# Side-chain replacements in a nanobody against a DUF3127 protein

The target was a DUF3127 domain-containing protein from Flavobacteriales, possibly one domain of a longer chain. Its binding site lay mostly on strands, with basic and aromatic side chains bordered by loops. All structures and binding effects here were predicted, not measured, and could be mistaken.

Target sequence: MKNLEATGTIVRVLETEVRGENQFKTRKVHLKTEEEYPQTIELQFTQGNVTLLDGKKEGDKVKITYNLKGKEYTKDGNPLVFNTLQGWKIEKLA

Starting nanobody: QVQLQESGGGLVQAGGSLRLSCAASGSLDGDPIYGWYRQAPGKQREFVAISHLTYIDYAGSVKGRFTISRDNAKNTVYLQMNSLEPEDTAVYYCNVLDDTGQYWGQGTQVTVSA

Backbone model:
Amino acid sequence: MKNLEATGTIVRVLETEVRGENQFKTRKVHLKTEEEYPQTIELQFTQGNVTLLDGKKEGDKVKITYNLKGKEYTKDGNPLVFNTLQGWKIEKLA
Amino acid sequence: QVQLQESGGGLVQAGGSLRLSCAASGSLDGDPIYGWYRQAPGKQREFVAISHLTYIDYAGSVKGRFTISRDNAKNTVYLQMNSLEPEDTAVYYCNVLDDTGQYWGQGTQVTVSA
């Protein structure tokens, strides 16, 4: 399977959030894609990967490699699907 | 090995309030989906409330009376139950779905007397 990649300009890097007594770490970044009809997307980095966003800031042009993840949840017989873009590599381009 | 433990159930008179807690031991992956379900004797388990990121929803029968919330630092989800009615009597279960699986608590009994 080919890697999923998104190229764009960082809009914001959010603060690291820590959850539970085991201190599970997550950190999110908002990326504006570079295309004819730009999209602002959210990618999430977890655990040790949160440090990959150290030193990254608004205006940086980057390529983020990610997994497309989804969760299905059924309530009262009605399905809900929640999608997440989980980043695991980030490269500053210029 | 995530384990869930509900607490806060009990006996309360109609019109009263209870606050249920559900604490998760272990590590939850991703942005977990937290839910509350209940089961009255002889009935199927039914949905009560869900919380996932900023998304919150309720079963119609509890909307306006129950509030789901969570404390991410403690891996704990809450259900504040106000204006309780005898029809709310049930075993209440918490449910957590993370990236690795779906986990259920053992349940806590809520009994609402007329």

Numbering ran sequentially along each chain, without an antibody scheme. Every replacement was made in the nanobody, on the best design so far, called the parent.

## Design 1: D31Y + P32K

D31Y + P32K likely disfavored complex formation severely. In CDR1, Asp31 had formed a salt bridge with target Lys28 and hydrogen bonds with target Gln44 and Lys71, while Pro32 rested against target Arg19. No reliable pose emerged, so the cause remained unclear.

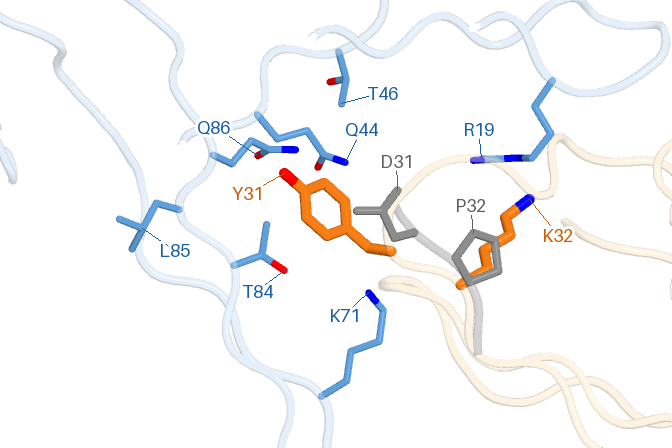
D31Y + P32K, overlaid on the parent's pose near Arg19, Gln44 and Lys71, with old side chains gray, new ones orange and target residues blue. Dashes in these pictures mark polar contacts in a single prediction; only those that persist from model to model count as bonds in the text.

## Design 2: D29E + I33A

With D29E + I33A, the predicted outcome was a decline in binding. Ile33 had lain against target Lys71, Tyr73 and Phe82, but alanine only grazed Tyr73, probably being too small for this patch. Glu29 loosened contact with target Phe24, and framework Tyr37 lost its hydrogen bond to target Tyr73.

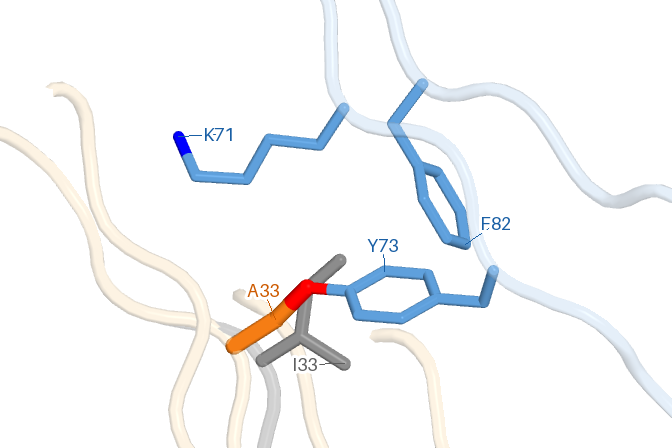
I33A beside target Lys71, Tyr73 and Phe82.

## Design 3: S27F + I33V + L53E

The S27F + I33V + L53E change helped predicted binding, and this design became the parent. Phe27 packed against target Asn22 and Phe24, which serine had hardly reached. In CDR2, Glu53 turned leucine's glancing contact with target Lys28 into a salt bridge. Val33 retained target Tyr73 and Phe82 but lost Lys71. Aromatic packing and charge pairing were both plausible contributors.

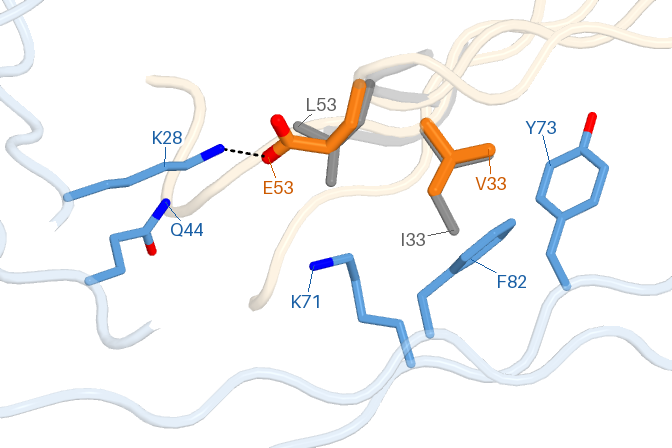
I33V and L53E with target Lys28, Tyr73 and Phe82.

## Design 4: G30S + G35H

The nanobody carrying G30S + G35H fell far below the parent in predicted binding. Gly30 had made a backbone hydrogen bond to target Arg19, and Gly35 sat just within reach of target Tyr73. Either new side chain might have crowded its surroundings, but no dependable pose was available to show this.

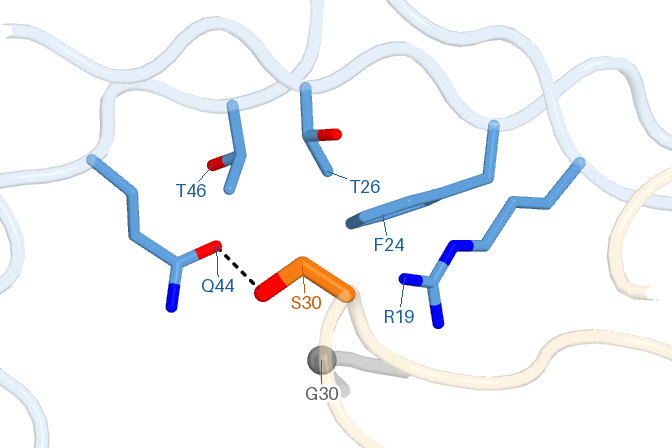
G30S near target Arg19, Phe24 and Thr26.

## Design 5: L28M + D99E

Once L28M + D99E was made, the modelled interaction was undermined. Met28 preserved the backbone bond to target Arg19, although binder Gly26 lost its bond to target Asn22. In CDR3, Asp99 had paired with both target Lys69 and Lys71, whereas Glu99 engaged only Lys69. The shorter acid apparently fitted the lysine pair better.

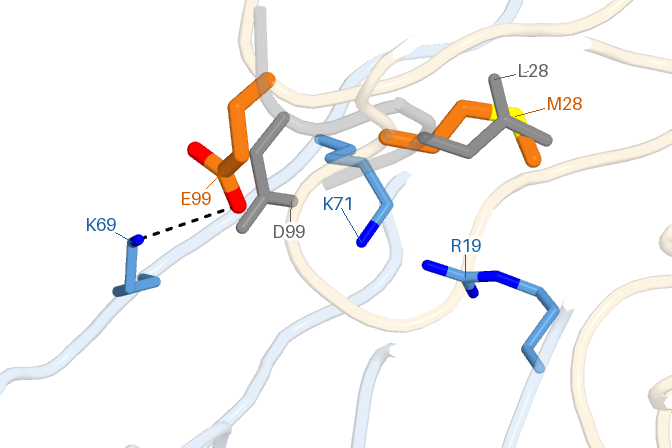
L28M + D99E with target Arg19, Lys69 and Lys71.

## Design 6: G30A + N95V

G30A + N95V likely disfavored complex formation. Ala30 still bonded to target Arg19 and added packing against Phe24, but binder Leu28 and Asn75 lost their hydrogen bonds to that arginine. Val95 exchanged a hydrogen bond to target Tyr73 for nonpolar contact. The lost bonds seemed to outweigh the gains, which included a salt bridge from Asp29 to target Lys71.

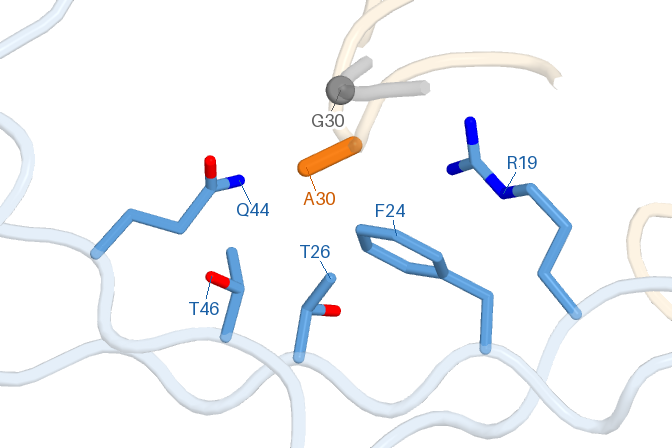
G30A beside target Arg19 and Phe24.

## Design 7: L28I + L97K

For L28I + L97K, the computed result was weaker binding. Leu97 had packed against target Lys71 and Tyr73. Lysine kept Tyr73 and bonded to the backbone of target Glu72, but left Lys71, perhaps through charge repulsion. Ile28 added packing on target Arg19, while framework Tyr37 and Asn75 lost hydrogen bonds to target Tyr73 and Arg19, respectively.

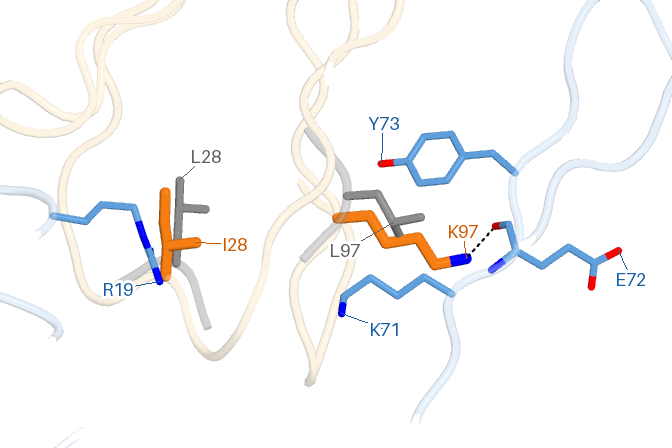
L28I + L97K with target Arg19, Lys71, Glu72 and Tyr73.

## Design 8: D31S + E53A

The D31S + E53A change hurt predicted binding. Ser31 maintained the backbone bond to target Lys71, while Ala53 gave up the salt bridge with target Lys28. That lost charge pair was the likeliest explanation, though it was not tested alone.

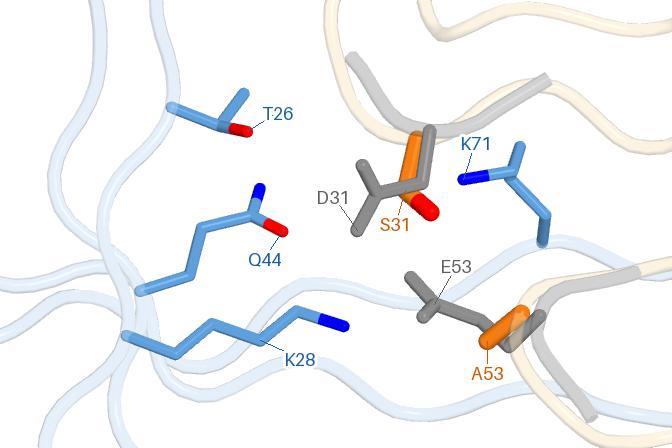
D31S + E53A near target Lys28 and Lys71.

## Design 9: D31T + H52Y

The nanobody with D31T + H52Y outperformed the parent in predicted binding and replaced it. Thr31 kept the backbone bond to target Lys71 and hydrogen-bonded to target Gln44, which Asp31 had no longer done in the parent. Tyr52 extended histidine's packing on target Phe82 to Lys71, whose long aliphatic stem can lie against a ring. Binder Val33 also reached that lysine.

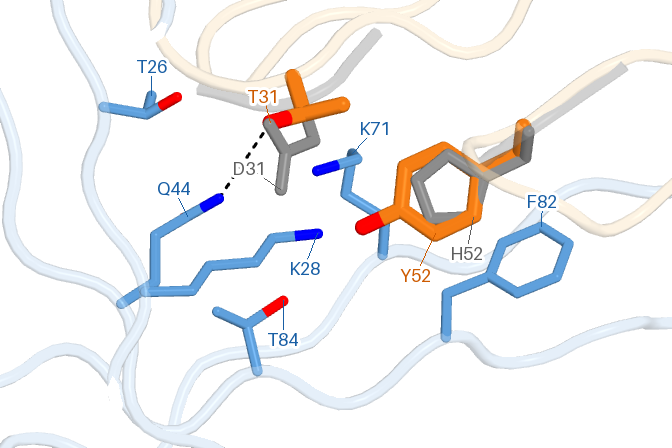
D31T + H52Y with target Gln44, Lys71 and Phe82.

## Design 10: F27L + Y55V + L97P

After F27L + Y55V + L97P, the modelled interaction was badly undermined. Leu27 lost target Asn22 and Phe24, Val55 retained target Phe82 but not Leu80, and Pro97 left target Lys71 and Tyr73. Backbone bonds from binder Gly26 and Leu28 also disappeared. Smaller side chains probably left too much surface uncovered.

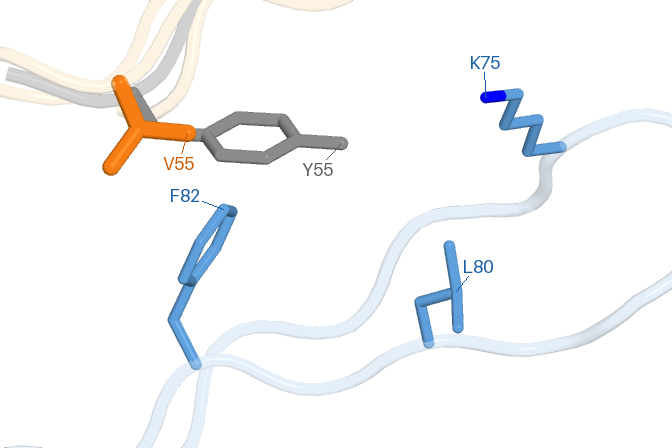
Y55V beside target Leu80 and Phe82.

## Design 11: V33I + Q102M

V33I + Q102M likely left complex formation about unchanged, and the parent was kept. Ile33 covered target Lys71, Tyr73 and Phe82 as valine had, suggesting that either branched residue fitted. Met102 and binder Asn95 gained packing on target Tyr73 without evident benefit.

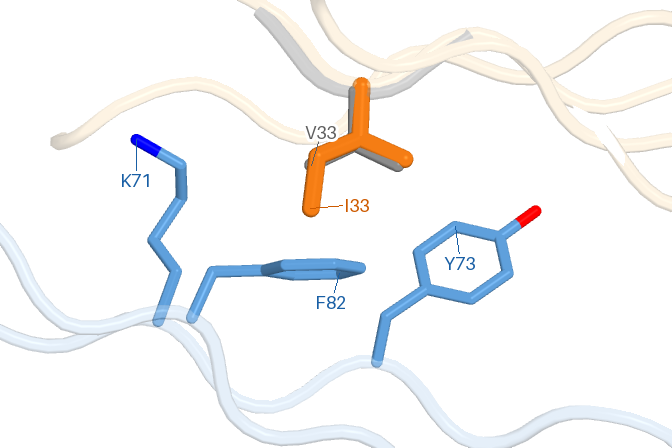
V33I against target Lys71, Tyr73 and Phe82.

## Design 12: G26F + T31D

G26F + T31D brought a steep decline in predicted binding. Gly26 had made backbone bonds to target Glu21 and Asn22, but phenylalanine held no lasting contact, possibly because the loop needed glycine's flexibility. Asp31 retained target Gln44 but lost Lys71, and binder Asn75 stopped packing on target Arg19 and Gly20.

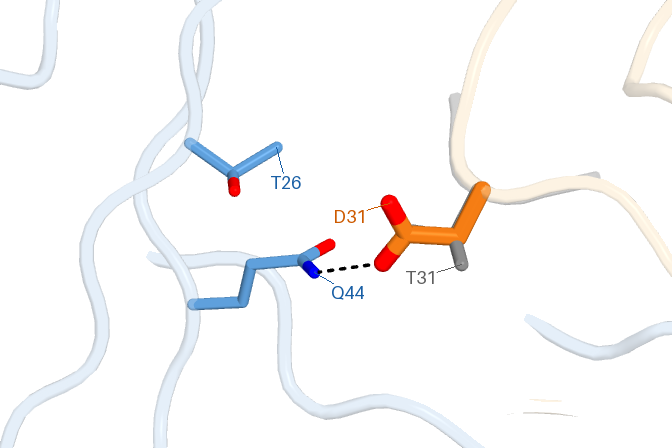
T31D near target Thr26 and Gln44.

## Design 13: T31I + N95L + D98R

The T31I + N95L + D98R change greatly hurt predicted binding. It removed polar side chains from positions bonded to target Gln44 and Tyr73, and introduced a positive charge near target Lys71. Each could have been costly, but the pose was too uncertain to tell.

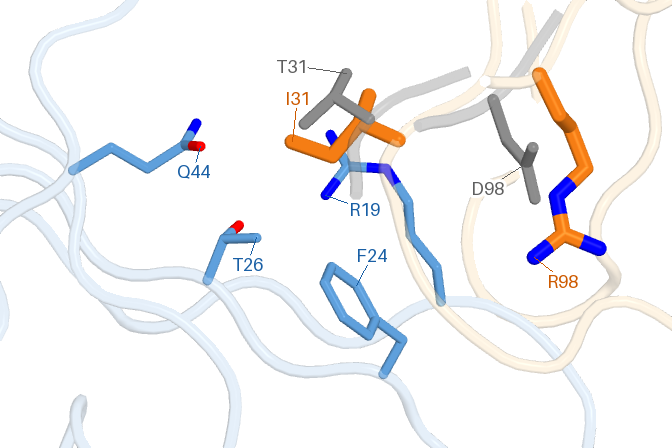
T31I and D98R, with target Arg19, Phe24 and Gln44.

## Design 14: G26S + Y52F

The nanobody carrying G26S + Y52F underperformed the parent in modelled binding. Even a small serine at 26 lost the backbone bonds to target Glu21 and Asn22, again suggesting a need for glycine. Phe52 stayed on target Phe82, but both it and binder Val33 lost target Lys71.

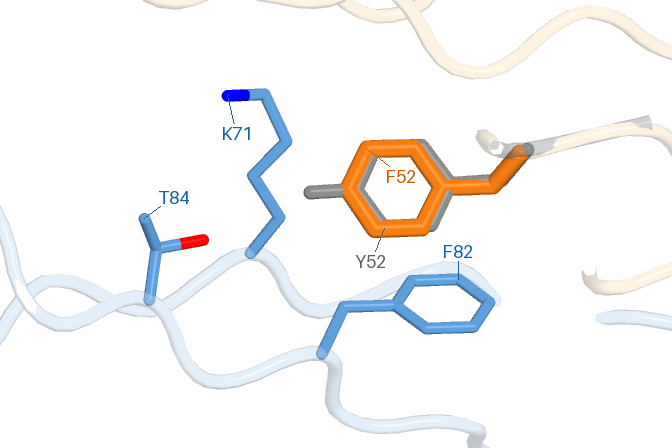
Y52F with target Lys71 and Phe82.

## Design 15: L28P + G30L

Once L28P + G30L was made, the predicted interaction weakened sharply. Both positions lost their backbone bonds to target Arg19, and binder Gly26 detached from target Glu21 and Asn22. Proline's rigidity or leucine's bulk may have distorted CDR1. A new salt bridge from binder Glu53 to target Arg19 did not compensate.

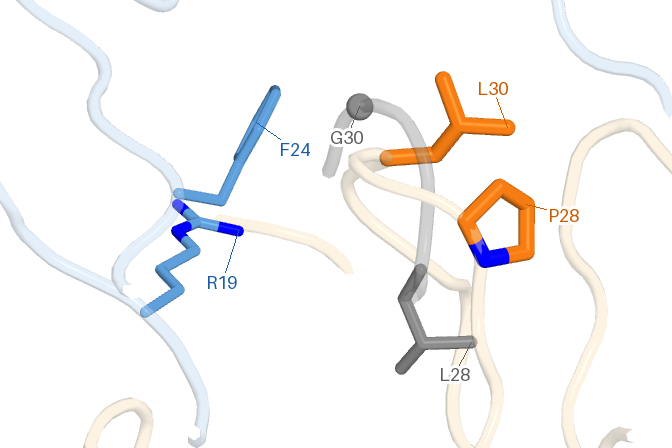
L28P + G30L beside target Arg19 and Phe24.

## Design 16: Y52W + D57F

Y52W + D57F likely disfavored complex formation. Trp52 kept target Phe82 but lost Lys71. Phe57 traded the salt bridge with target Lys75 for packing on Leu80, which binder Tyr55 then ceased to touch. A charge pair seemed to have been spent on merely reassigning a hydrophobic contact.

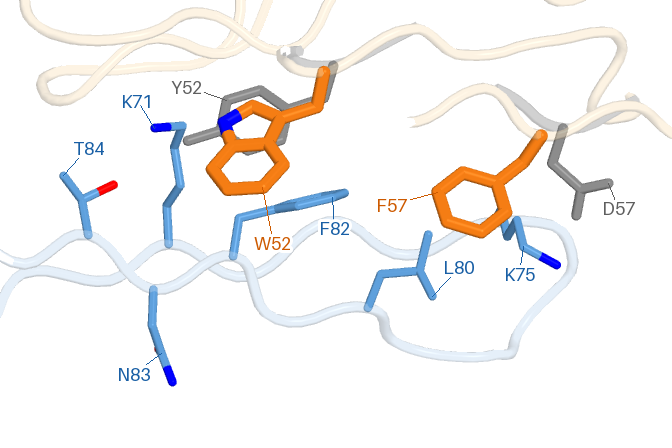
Y52W + D57F with target Lys71, Lys75, Leu80 and Phe82.

## Design 17: G30A + P32Y

With G30A + P32Y, predicted binding declined heavily. Both original residues had engaged target Arg19, and the variant gave no trustworthy pose. Ala30 had allowed a pose in design 6, so suspicion fell on replacing Pro32, which may have held the loop's shape.

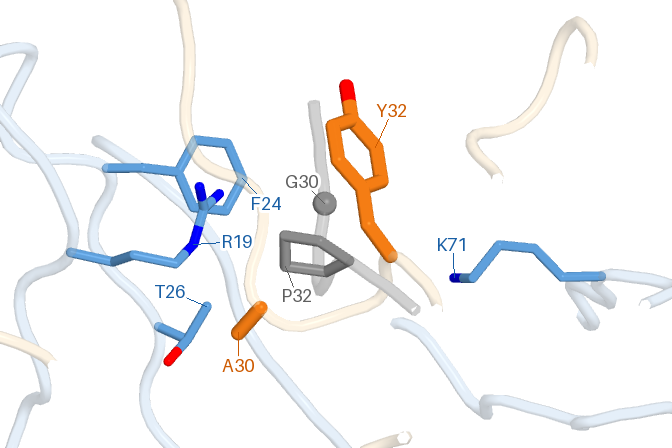
G30A + P32Y, overlaid on the parent's pose near target Arg19 and Phe24.

## Design 18: G101A + Q102L

The G101A + Q102L change helped predicted binding and was carried forward. Position 101 still made no persistent contact, and Leu102 only brushed target Tyr73, as glutamine had. Binder Asn95 gained packing on that tyrosine, while Val33 and Tyr52 lost target Lys71. These contacts did not explain the improvement.

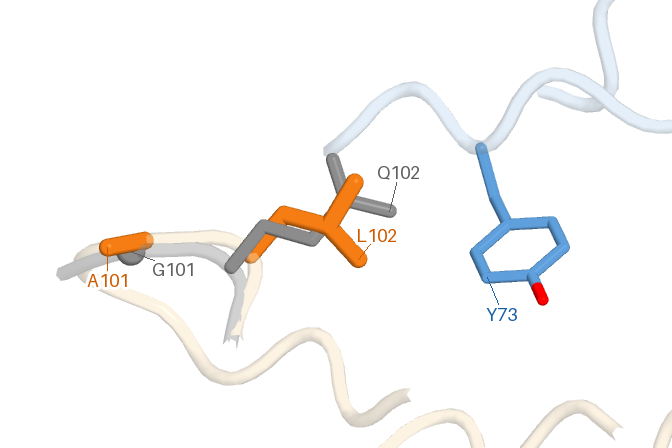
G101A + Q102L near target Tyr73.

## Design 19: L28I + G30E + D99N

The nanobody with L28I + G30E + D99N trailed the parent widely in predicted binding. Glu30 kept its bond to target Arg19 and added packing, a salt bridge to target Lys69 and a hydrogen bond to Gln86. However, neutral Asn99 lost both lysine salt bridges, Ile28 disengaged, and binder Phe27, Thr31 and Pro32 lost target Phe24, Gln44 and Arg19, respectively. The new contacts apparently could not offset this disruption.

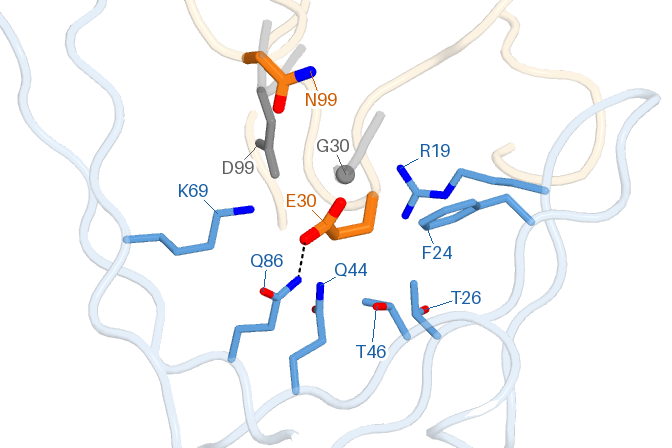
G30E and D99N with target Arg19, Phe24, Lys69 and Gln86.

## The final nanobody

Design 18 was best overall, carrying S27F + D31T + I33V + H52Y + L53E + G101A + Q102L. Its predicted binding was far better than the starting nanobody's, and its interface was modelled with confidence.

Final sequence: QVQLQESGGGLVQAGGSLRLSCAASGFLDGTPVYGWYRQAPGKQREFVAISYETYIDYAGSVKGRFTISRDNAKNTVYLQMNSLEPEDTAVYYCNVLDDTALYWGQGTQVTVSA

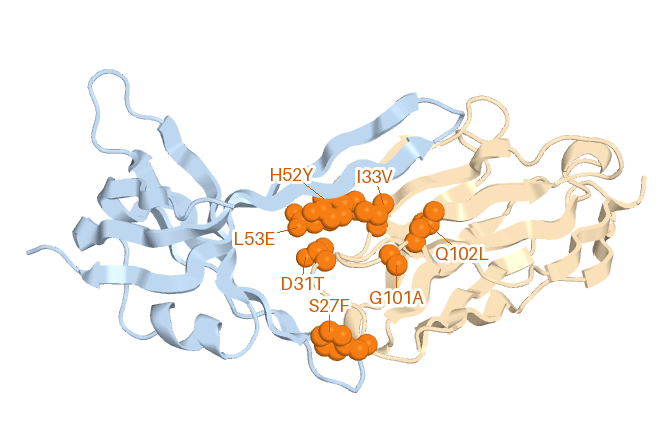
The final complex, with the target pale blue, the nanobody pale orange and side chains differing from the start as orange spheres.

## What the target wanted from a binder

The predictions favored a CDR1 that kept its backbone bonds around target Arg19, supported by framework Asn72, Ala73 and Asn75. Preferred designs had glycine at 26 and 30, Leu28, Pro32, an aromatic Phe27 against target Phe24, and a small polar Thr31 at target Gln44.

Target Tyr73, Leu80 and Phe82 favored hydrophobic cover from valine or isoleucine at 33, Ile50, Tyr52, Tyr55 and Leu97, with binder Tyr37 and Asn95 hydrogen-bonding to Tyr73. The target's lysines favored acids: Glu53 for Lys28, Asp57 for Lys75, and Asp99 for Lys69 and Lys71.

The predictions argued against replacing the CDR1 glycines or proline, stripping back the hydrophobic cover, removing those acids, or adding positive charge near target Lys71. Because replacements always came in groups, these preferences for individual positions remained inferences.